# Mutating a minibinder against a Beckwithbacteria peptidase A2 domain-containing protein

Target, a peptidase A2 domain-containing protein from Candidatus Beckwithbacteria: MLDHSRLEFTYTEIETKPFPASKRSIKTFRPLIPIVLINKNKLCQMAVLLDSGADFNLIHGDVANYLGLNLTAGSKRNISGISGQIKGYEHKLQIKIGNYLYKTQITFSNQLPNNAIAVLGNVGFFDKFTVKFTYPKLITINRYYG

Starting minibinder, 85 residues: MKKSDKKLLRKIFKEIAELPGFPGLPLSADEVIEAYELMTKKEKKKFKKFLKKAKKAMKKGKPYKFMFAVQDMNQLALEVALSRQ

Folding the sequences together gives this model.
């Protein structure tokens, strides 16, 4: 049967340095897709990285504050990082991806760098969707249960 | 709107469009400028607060706060444009 609910996104070109001291950059492509985060009457449009290596959805705490969430009222969660553990807080909220609207858990942390890329991970995204990555151009997303 | 504020606004909208993967805004910079001329004194004061926040966030390298301030400016302009002819 044809799956006419399929979403398609393109990869985003990113210029990166292979190591910190390098004067040269290389071009890579990242699976950044647009989403809308929703809390009551507050909306936030943003890009998120689809990262099957991430256990959870993880976003900078500034986004929680913008959405009117009380950051520390969420369920506490420790996140392992390069500089040790960082503290995060889990909240449930609606997100919209294309025409898909669903409620999921997002961990927010103010201990992330100011420019940290928002991530959709295994629990709360990949456990609900089938994703095909055709590097470097096409990402397709289908409902897994729906 | 002052000429310097128009120039700043256009720069801000160019910068946010260059954020990787950014989904875009309902109104262009020029459409926001047009909506500004329809704003009341109270609305213009609110808009100028968002403009200051965007400038500050851009200067301090705080991309989320920059994104929020720009989205707030665009949303205010959109509400004004939709509510007025």
């Amino acid at each position: 049967m044809l799956d006419h609910s399929r979403l398609e996104f393109t990869y985003t070109e990113i210029e990166t340095k292979p190591f910190p001291a390098s004067k040269r950059s290389i071009k890579t492509f990242r699976p950044l897709i647009p989403i809308v985060l929703i809390n009551k009457n507050k909306l936030c449009q943003m890009a998120v990285l689809l990262d099957s290596g991430a256990d959870f959805n993880l976003i900078h705490g500034d986004v929680a504050n913008y959405l009117g969430l009380n950051l520390t009222a969420g369920s506490k969660r420790n996140i392992s990082g390069i500089s040790g553990q960082i503290k995060g807080y889990e909240h449930k909220l609606q997100i919209k991806i294309g025409n898909y609207l669903y409620k999921t858990q997002i961990t927010f942390s103010n201990q992330l760098p100011n420019n940290a890329i928002a991530v959709l991970g295994n629990v709360g995204f990949f456990d609900k969707f089938t994703v095909k990555f055709t590097y470097p151009k096409l990402i397709t997303i289908n409902r897994y249960y729906g | 709107m002052k000429k310097s504020d128009k120039k700043l606004l256009r720069k801000i909208f160019k910068e946010i469009a260059e954020l990787p993967g950014f989904p875009g805004l309902p109104l262009s910079a020029d459409e926001v400028i047009e909506a500004y001329e329809l704003m009341t004194k109270k609305e213009k004061k609110k808009f100028k607060k968002f403009l200051k926040k965007a400038k500050k966030a851009m200067k301090k390298g705080k991309p989320y706060k920059f994104m929020f301030a720009v989205q707030d400016m665009n949303q205010l302009a959109l509400e004004v444009a939709l509510s007025r002819q």

The target site centred on a strand running from Lys42 to Ala47, a helix bearing Asp62, Val63 and Tyr66, and a loop from Asn114 to Ala118. The binder met it with a loop around Pro20 and Pro23, and with Pro63, Tyr64, Met67, Phe68, Gln71 and Asp72 of its fourth helix.

All structures and binding effects here were computed, and only experiments could confirm them. Each step mutated the current lead, initially the starting design, and was compared with it.

## Step 1: F68L, Q71Y and D72M

Computed binding went down with F68L, Q71Y and D72M, and they were dropped. Binder Leu68 kept the target's Asp62 and Tyr66 but no longer reached Cys44 or Val63. Binder Tyr71 retained the hydrogen bond to the target's Gln45 backbone and added contact along that strand. Binder Met72 lay against target Tyr66 without the aspartate's hydrogen bond, one possible cost among several changes.

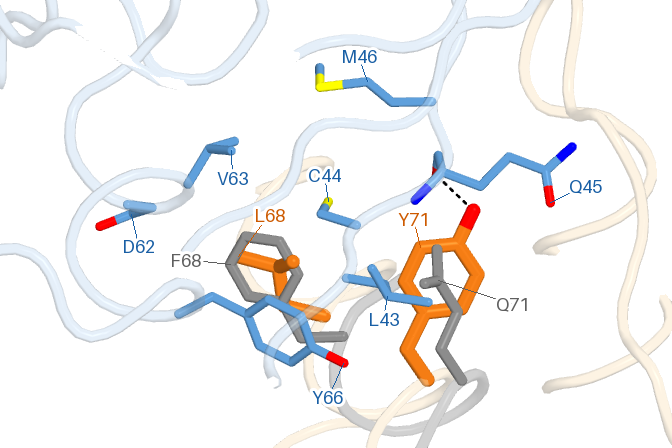
F68L and Q71Y near target Cys44, Gln45 and Tyr66, with old side chains gray, new ones orange and target residues blue. The close-ups each come from a single predicted structure, whose polar contacts are dashed; a bond that most other predictions lack is treated as absent in the text.

## Step 2: M67H, F68V and Q71Y

The calculation strongly disfavored M67H, F68V and Q71Y, and gave no reliable complex. In the lead, binder Met67 rested on target Met46, while binder Phe68 spanned the target's strand and helix. A polar histidine and a short valine may have covered these largely nonpolar surfaces poorly.

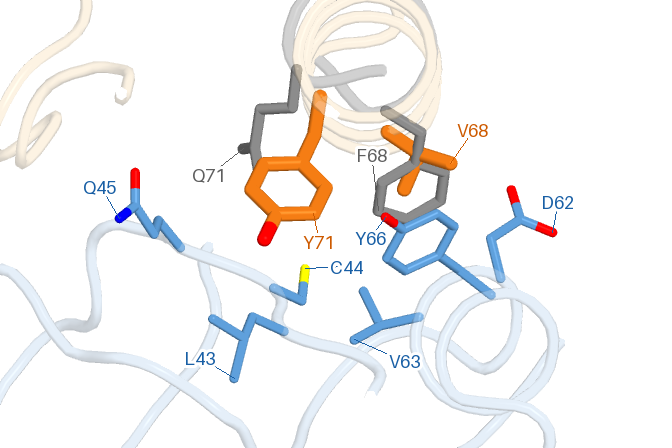
F68V and Q71Y beside target Cys44, Gln45, Val63 and Tyr66.

## Step 3: P23I and P63K

Predicted affinity fell sharply with P23I and P63K, and the binder's placement became uncertain. Binder Pro23 had nestled against the target's Pro34, Gln45 and Met46, and binder Pro63 against Asn114 and Asn115. Proline restricts the backbone, so either mutation could have loosened a shape that fitted the site.

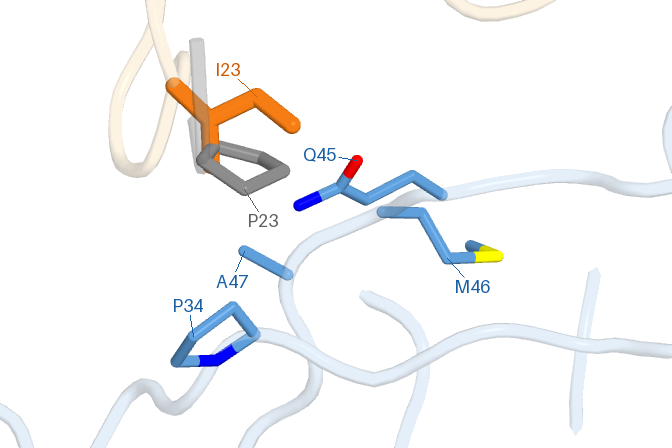
P23I beside target Pro34, Gln45 and Met46.

## Step 4: K62Y and M67Y

With K62Y and M67Y, the modelled interaction got much weaker and no dependable arrangement emerged. Binder Lys62 had only grazed target Asn114, whereas binder Met67 sat against target Met46. A rigid tyrosine may have fitted there less easily than flexible methionine, although neither mutation was tested alone.

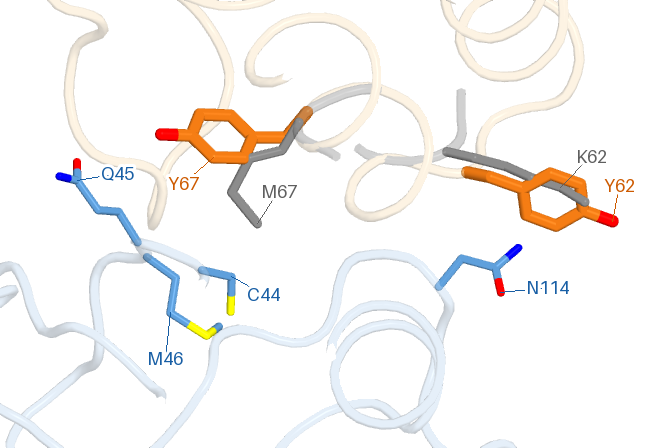
M67Y and K62Y with target Met46 and Asn114.

## Step 5: Y64Q and F68N

Y64Q and F68N were predicted to impair binding severely, leaving the complex ill defined. Binder Tyr64 had contacted the target's Met46, His60 and Val63 and hydrogen-bonded to the backbone of Ala116 and Ala118. Exchanging both it and binder Phe68 for smaller amides probably removed too much hydrophobic surface.

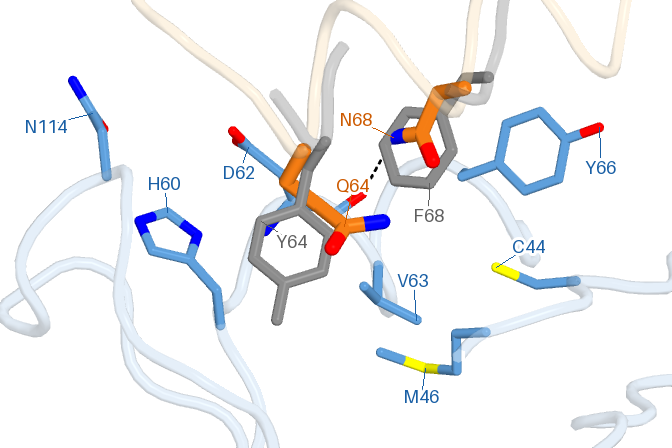
Y64Q and F68N among target Met46, His60, Val63 and Tyr66.

## Step 6: P63E and Y64D

Computed binding dropped steeply for P63E and Y64D, with no trustworthy structure to inspect. Both binder residues had lain by the target's Asn114 loop. Aspartate could hardly have matched the tyrosine's reach, and the added negative charges may have been repelled by target Asp62.

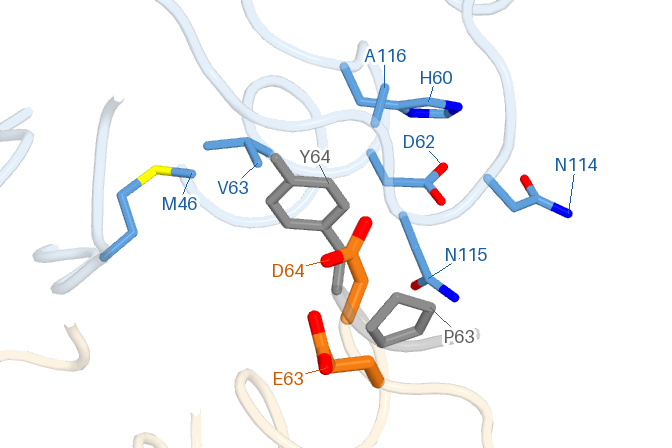
Y64D and P63E near target His60, Asp62 and Asn114.

## Step 7: G24P, E34K and L38S

The calculation favored G24P, E34K and L38S, and this variant became the current lead. Binder position 24 only brushed target Gln45 before and after, and positions 34 and 38 in the binder's second helix had no lasting target contact. The contacts did not explain the gain, though proline may have stiffened the binding loop.

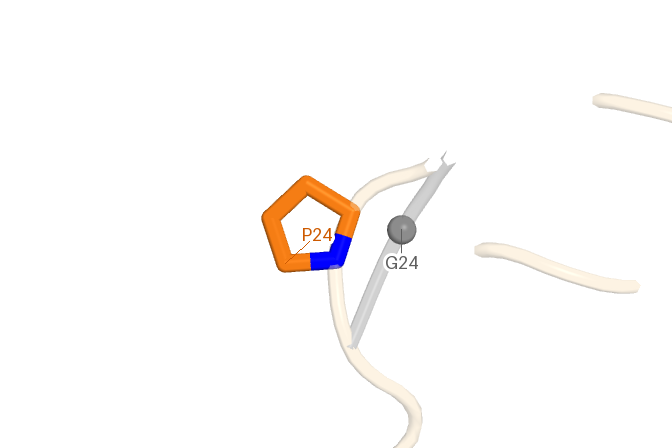
G24P, with no target residue near enough to be drawn.

## Step 8: G21F, L25S and K65H

The modelled interaction got weaker with G21F, L25S and K65H, so the lead stayed. Binder Phe21 gained a main-chain hydrogen bond with target Ala47 and contact with Asn115, but binder Pro23 left target Pro34, suggesting a shifted loop. Binder His65 touched target Asp62 without the lysine's salt bridge. Binder position 25 remained out of steady contact.

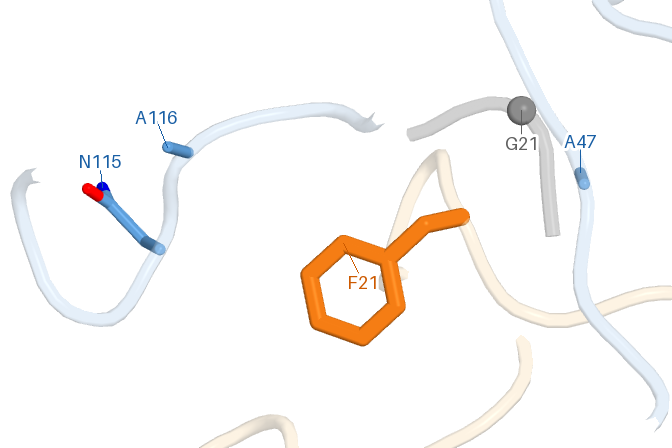
G21F near target Ala47 and Asn115, with the old binder superposed on the new pose.

## Step 9: A57G and K65L

Predicted affinity rose with A57G and K65L, and both were carried forward. Binder position 57, in the third helix, made no steady target contact in either form. Binder Leu65 gave up the salt bridge to target Asp62, and binder Tyr64 lost contact with target Met46. These losses left the gain unexplained, but showed that the salt bridge was dispensable in the model.

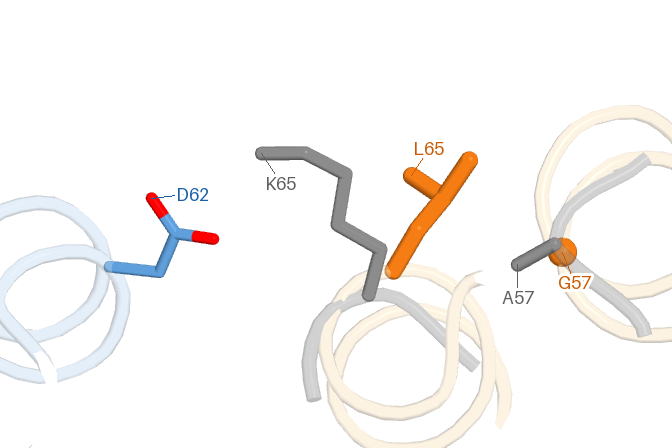
K65L and A57G, shown with target Asp62.

## Step 10: F68V and Q71F

F68V and Q71F were heavily disfavored by the calculation, which could not place the binder reliably. Binder Gln71 had lain along target Gln45 and hydrogen-bonded to its backbone, a bond that a phenylalanine side chain cannot make. Valine at binder position 68, short and poorly suited to helices, may have added to the loss.

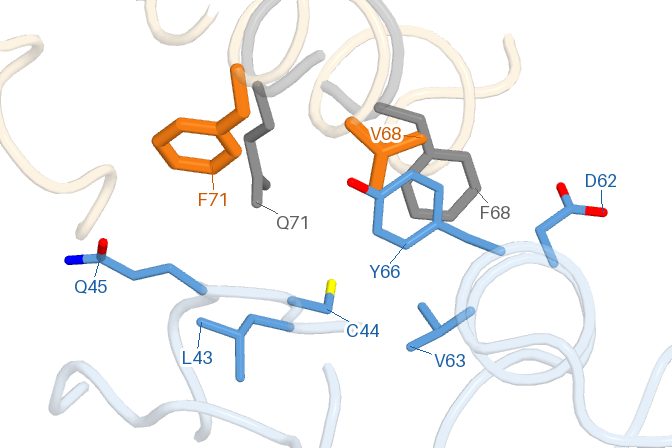
F68V and Q71F near target Cys44, Gln45 and Tyr66.

## Step 11: F68L and M73L

F68L and M73L were predicted to improve binding and entered the current lead. As in step 1, binder Leu68 contacted the target's Asp62 and Tyr66 while releasing Cys44 and Val63. Binder position 73 stayed off the interface. This time binder Asp72 was present and gained a salt bridge to target Lys42, which may have contributed. Leucine was evidently tolerated at 68, pointing toward Q71Y or D72M as the earlier liability.

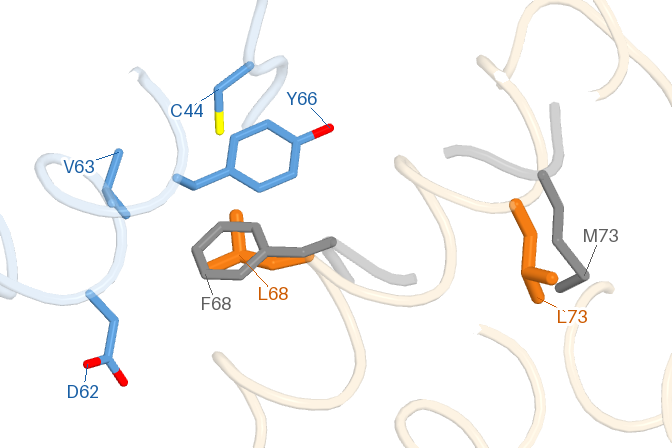
F68L and M73L, shown with target Cys44, Asp62, Val63 and Tyr66.

## Step 12: F22M, P63D and Q71M

Computed binding went far down with F22M, P63D and Q71M. In the lead, binder Phe22 covered the target's Gln45 and Met46; methionine did not, and the neighbouring prolines lost contacts with target Ile14, Pro34 and Gln45. Binder Asp63 still met target Asn115, while binder Met71 touched Gln45 without hydrogen-bonding. New contacts from binder Gly21 and Tyr64 apparently did not offset the weakened hold on the strand.

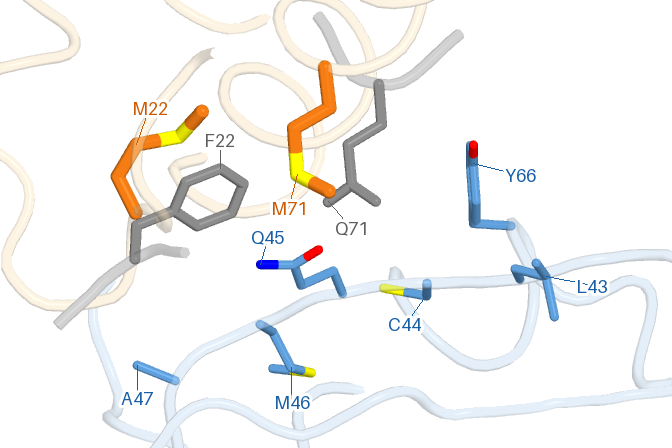
Q71M and F22M along target Cys44, Gln45 and Met46.

## Step 13: Y64R and M67F

Y64R and M67F brought a large fall in predicted affinity, and the binding geometry was unresolved. Binder Tyr64 had fitted among the target's His60, Val63 and Asn114, bonding to the Ala116 backbone. Flexible, charged arginine may have been a poor substitute there, and phenylalanine at binder position 67 may have crowded target Met46.

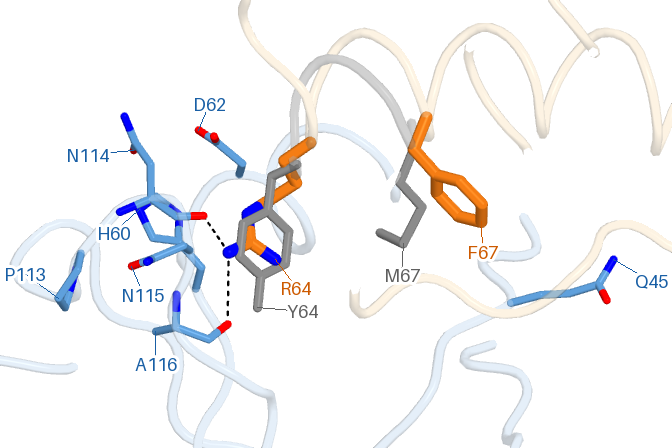
Y64R and M67F near target Gln45, His60, Asn114 and Ala116.

## Step 14: F22K, P26I and L68S

The modelled interaction weakened greatly with F22K, P26I and L68S, and no credible complex formed. Binder Pro26 had been only marginally near target Gln45. The likelier costs were the polar replacements of binder Phe22, over target Met46, and binder Leu68, against target Tyr66.

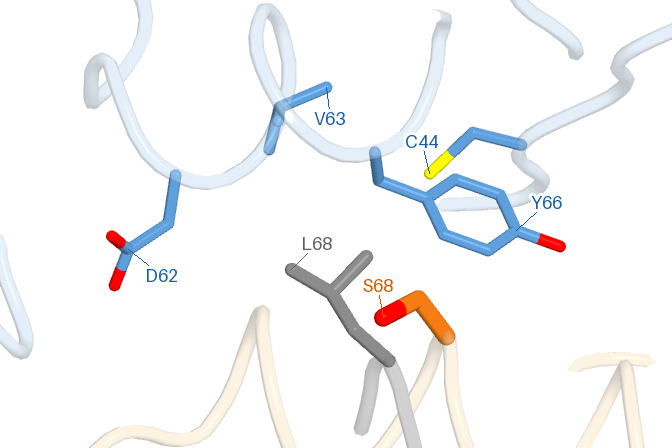
L68S facing target Asp62, Val63 and Tyr66.

## Step 15: P24H and G61Y

The calculation disfavored P24H and G61Y, and neither was kept. Binder Tyr61 hydrogen-bonded to the target's Asn114 and Asn115, where glycine had hardly reached, and binder Lys62 paired with target Asp62. However, binder His24 lost the backbone hydrogen bond that Pro24 by then made to target Gln45, and binder Phe22 and Pro23 shed contacts too. The disturbed loop seemed to outweigh the additions.

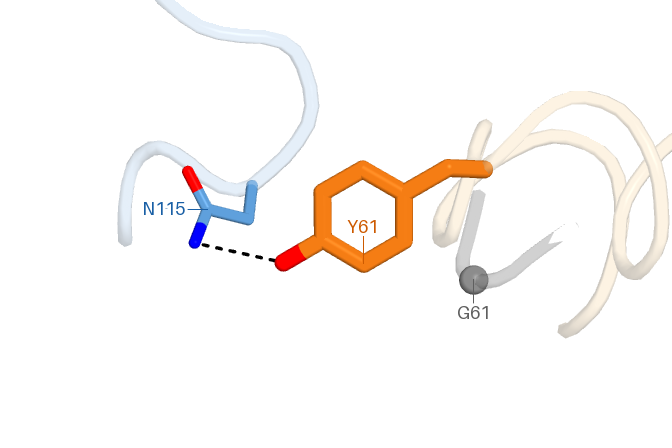
G61Y beside target Asn115.

## Step 16: F22D, Q71D and D72N

Predicted affinity fell a long way with F22D, Q71D and D72N, and the binder had no well-supported position. At binder position 22, charge replaced a ring lying on target Met46. Binder Asp71 may have been too short to bond to target Gln45, and neutral Asn72 could not form the salt bridge to target Lys42.

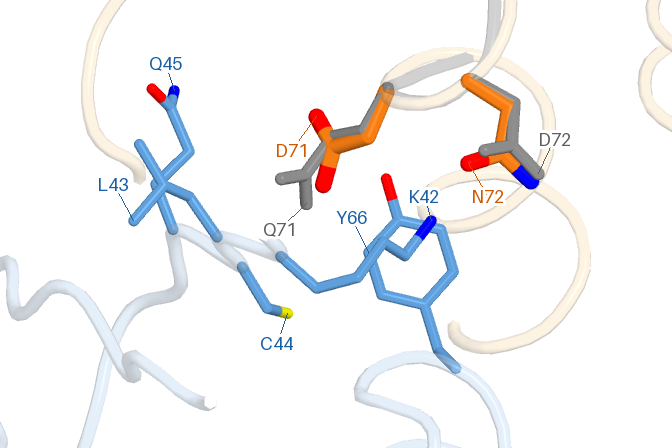
Q71D and D72N near target Lys42, Gln45 and Tyr66, with the variant superposed on the earlier design's pose.

## Step 17: P63K, L68N and Q71I

P63K, L68N and Q71I were predicted to impair binding greatly. Binder Lys63 still touched target Asn115, but binder Asn68 kept only Tyr66 and binder Ile71 could not hydrogen-bond to Gln45. The binder's loop also lost its backbone bonds to target Gln45 and the contact between Phe22 and target Met46, suggesting that helix and loop depended on each other for positioning.

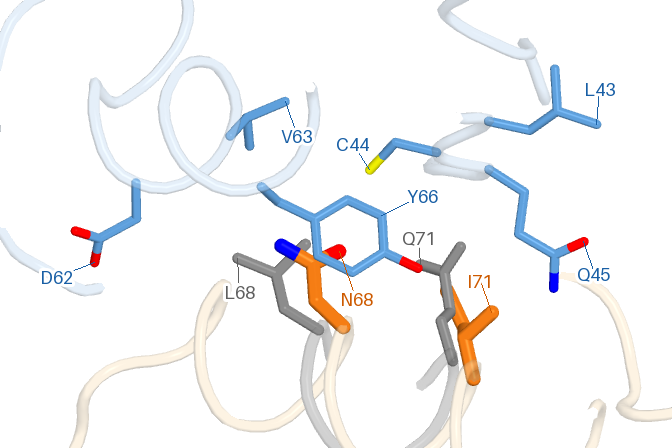
L68N and Q71I near target Gln45, Asp62 and Tyr66.

## Step 18: P20A, L25F and Y64F

For P20A, L25F and Y64F, computed binding went down markedly and the predicted complex was unreliable. Binder Phe64 lacked the hydroxyl for bonding to the target's Ala116 backbone. That loss could not be separated from shrinking binder Pro20, which had touched target Ile14, or enlarging binder Leu25 at the fringe of target Gln45.

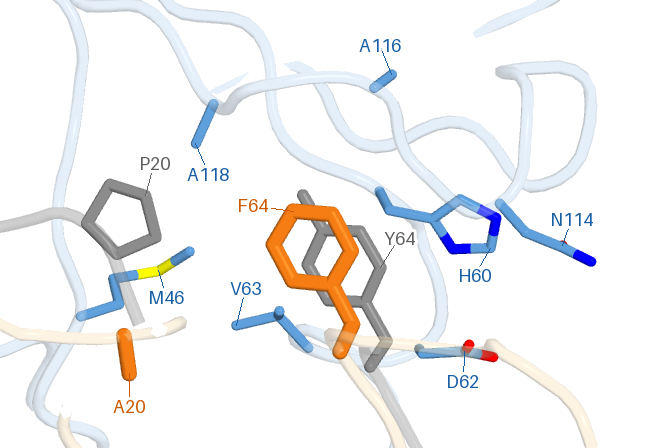
Y64F and P20A, shown with target His60, Val63 and Ala116.

## Step 19: F22Y and D72L

The modelled interaction got far weaker with F22Y and D72L, and the lead was unchanged. Binder Tyr22 contacted the target's Met46 and Ala47 instead of Gln45 and Met46, while binder Pro23 and Pro24 lost their backbone bonds to Gln45. Binder Leu72 stayed against target Tyr66 but forfeited both the hydrogen bond to it and the salt bridge to Lys42. Either set of losses could have been responsible.

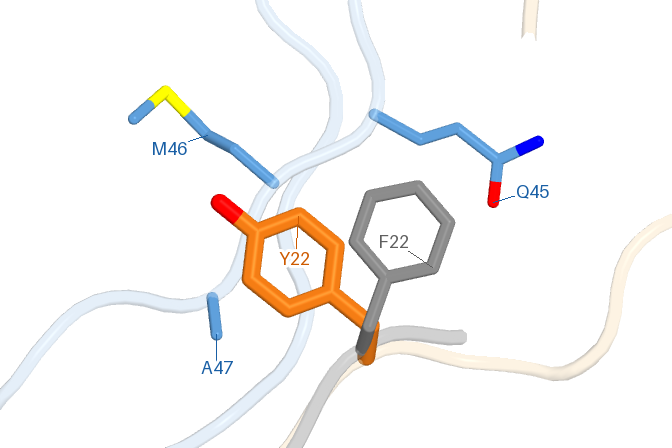
F22Y beside target Gln45, Met46 and Ala47.

## The resulting design

The best design came from step 11 and carried G24P, E34K, L38S, A57G, K65L, F68L and M73L. Its predicted binding was far better than the start's, with a confidently modelled interface.

Final sequence: MKKSDKKLLRKIFKEIAELPGFPPLPLSADEVIKAYESMTKKEKKKFKKFLKKAKKGMKKGKPYLFMLAVQDLNQLALEVALSRQ

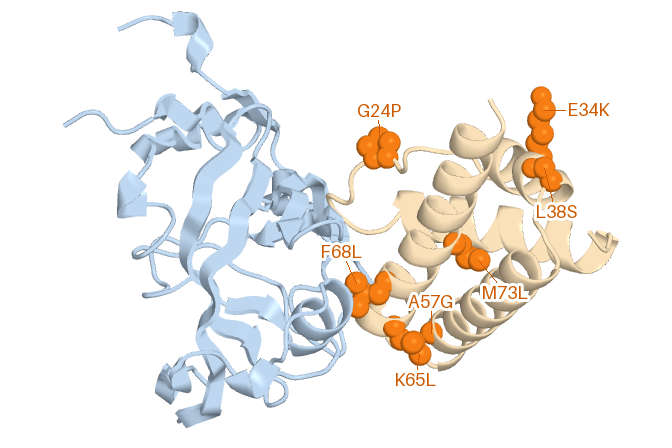
The final complex, with the target pale blue, the binder pale orange and side chains that differ from the start as orange spheres.

## What the target wants from a binder

The predictions favored gripping the target's Gln45 and Met46 with both a loop and a helix. In the binder's loop, that meant Pro20 against target Ile14, the nonpolar ring of Phe22 over Gln45 and Met46, Pro23 against Pro34, and backbone hydrogen bonds from Pro23 and Pro24 to Gln45.

On the binder's fourth helix, they favored Pro63 by target Asn115, and Tyr64 with its ring against His60 and Val63 and a hydrogen bond to the Ala116 backbone. Flexible, nonpolar Met67 suited target Met46, and leucine or phenylalanine at binder position 68 suited target Tyr66. Polar side chains completed the helix: binder Gln71 bonded to the target's Gln45 backbone, and binder Asp72 engaged Lys42 and Tyr66.

The calculations disfavored variants with small or polar residues at binder position 68, charge at 22 or 64, rings at 67, or hydrophobic replacements at 71 and 72, as well as those that gained peripheral contacts while unsettling the loop. Because mutations always came in groups, these preferences remain inferences rather than isolated effects.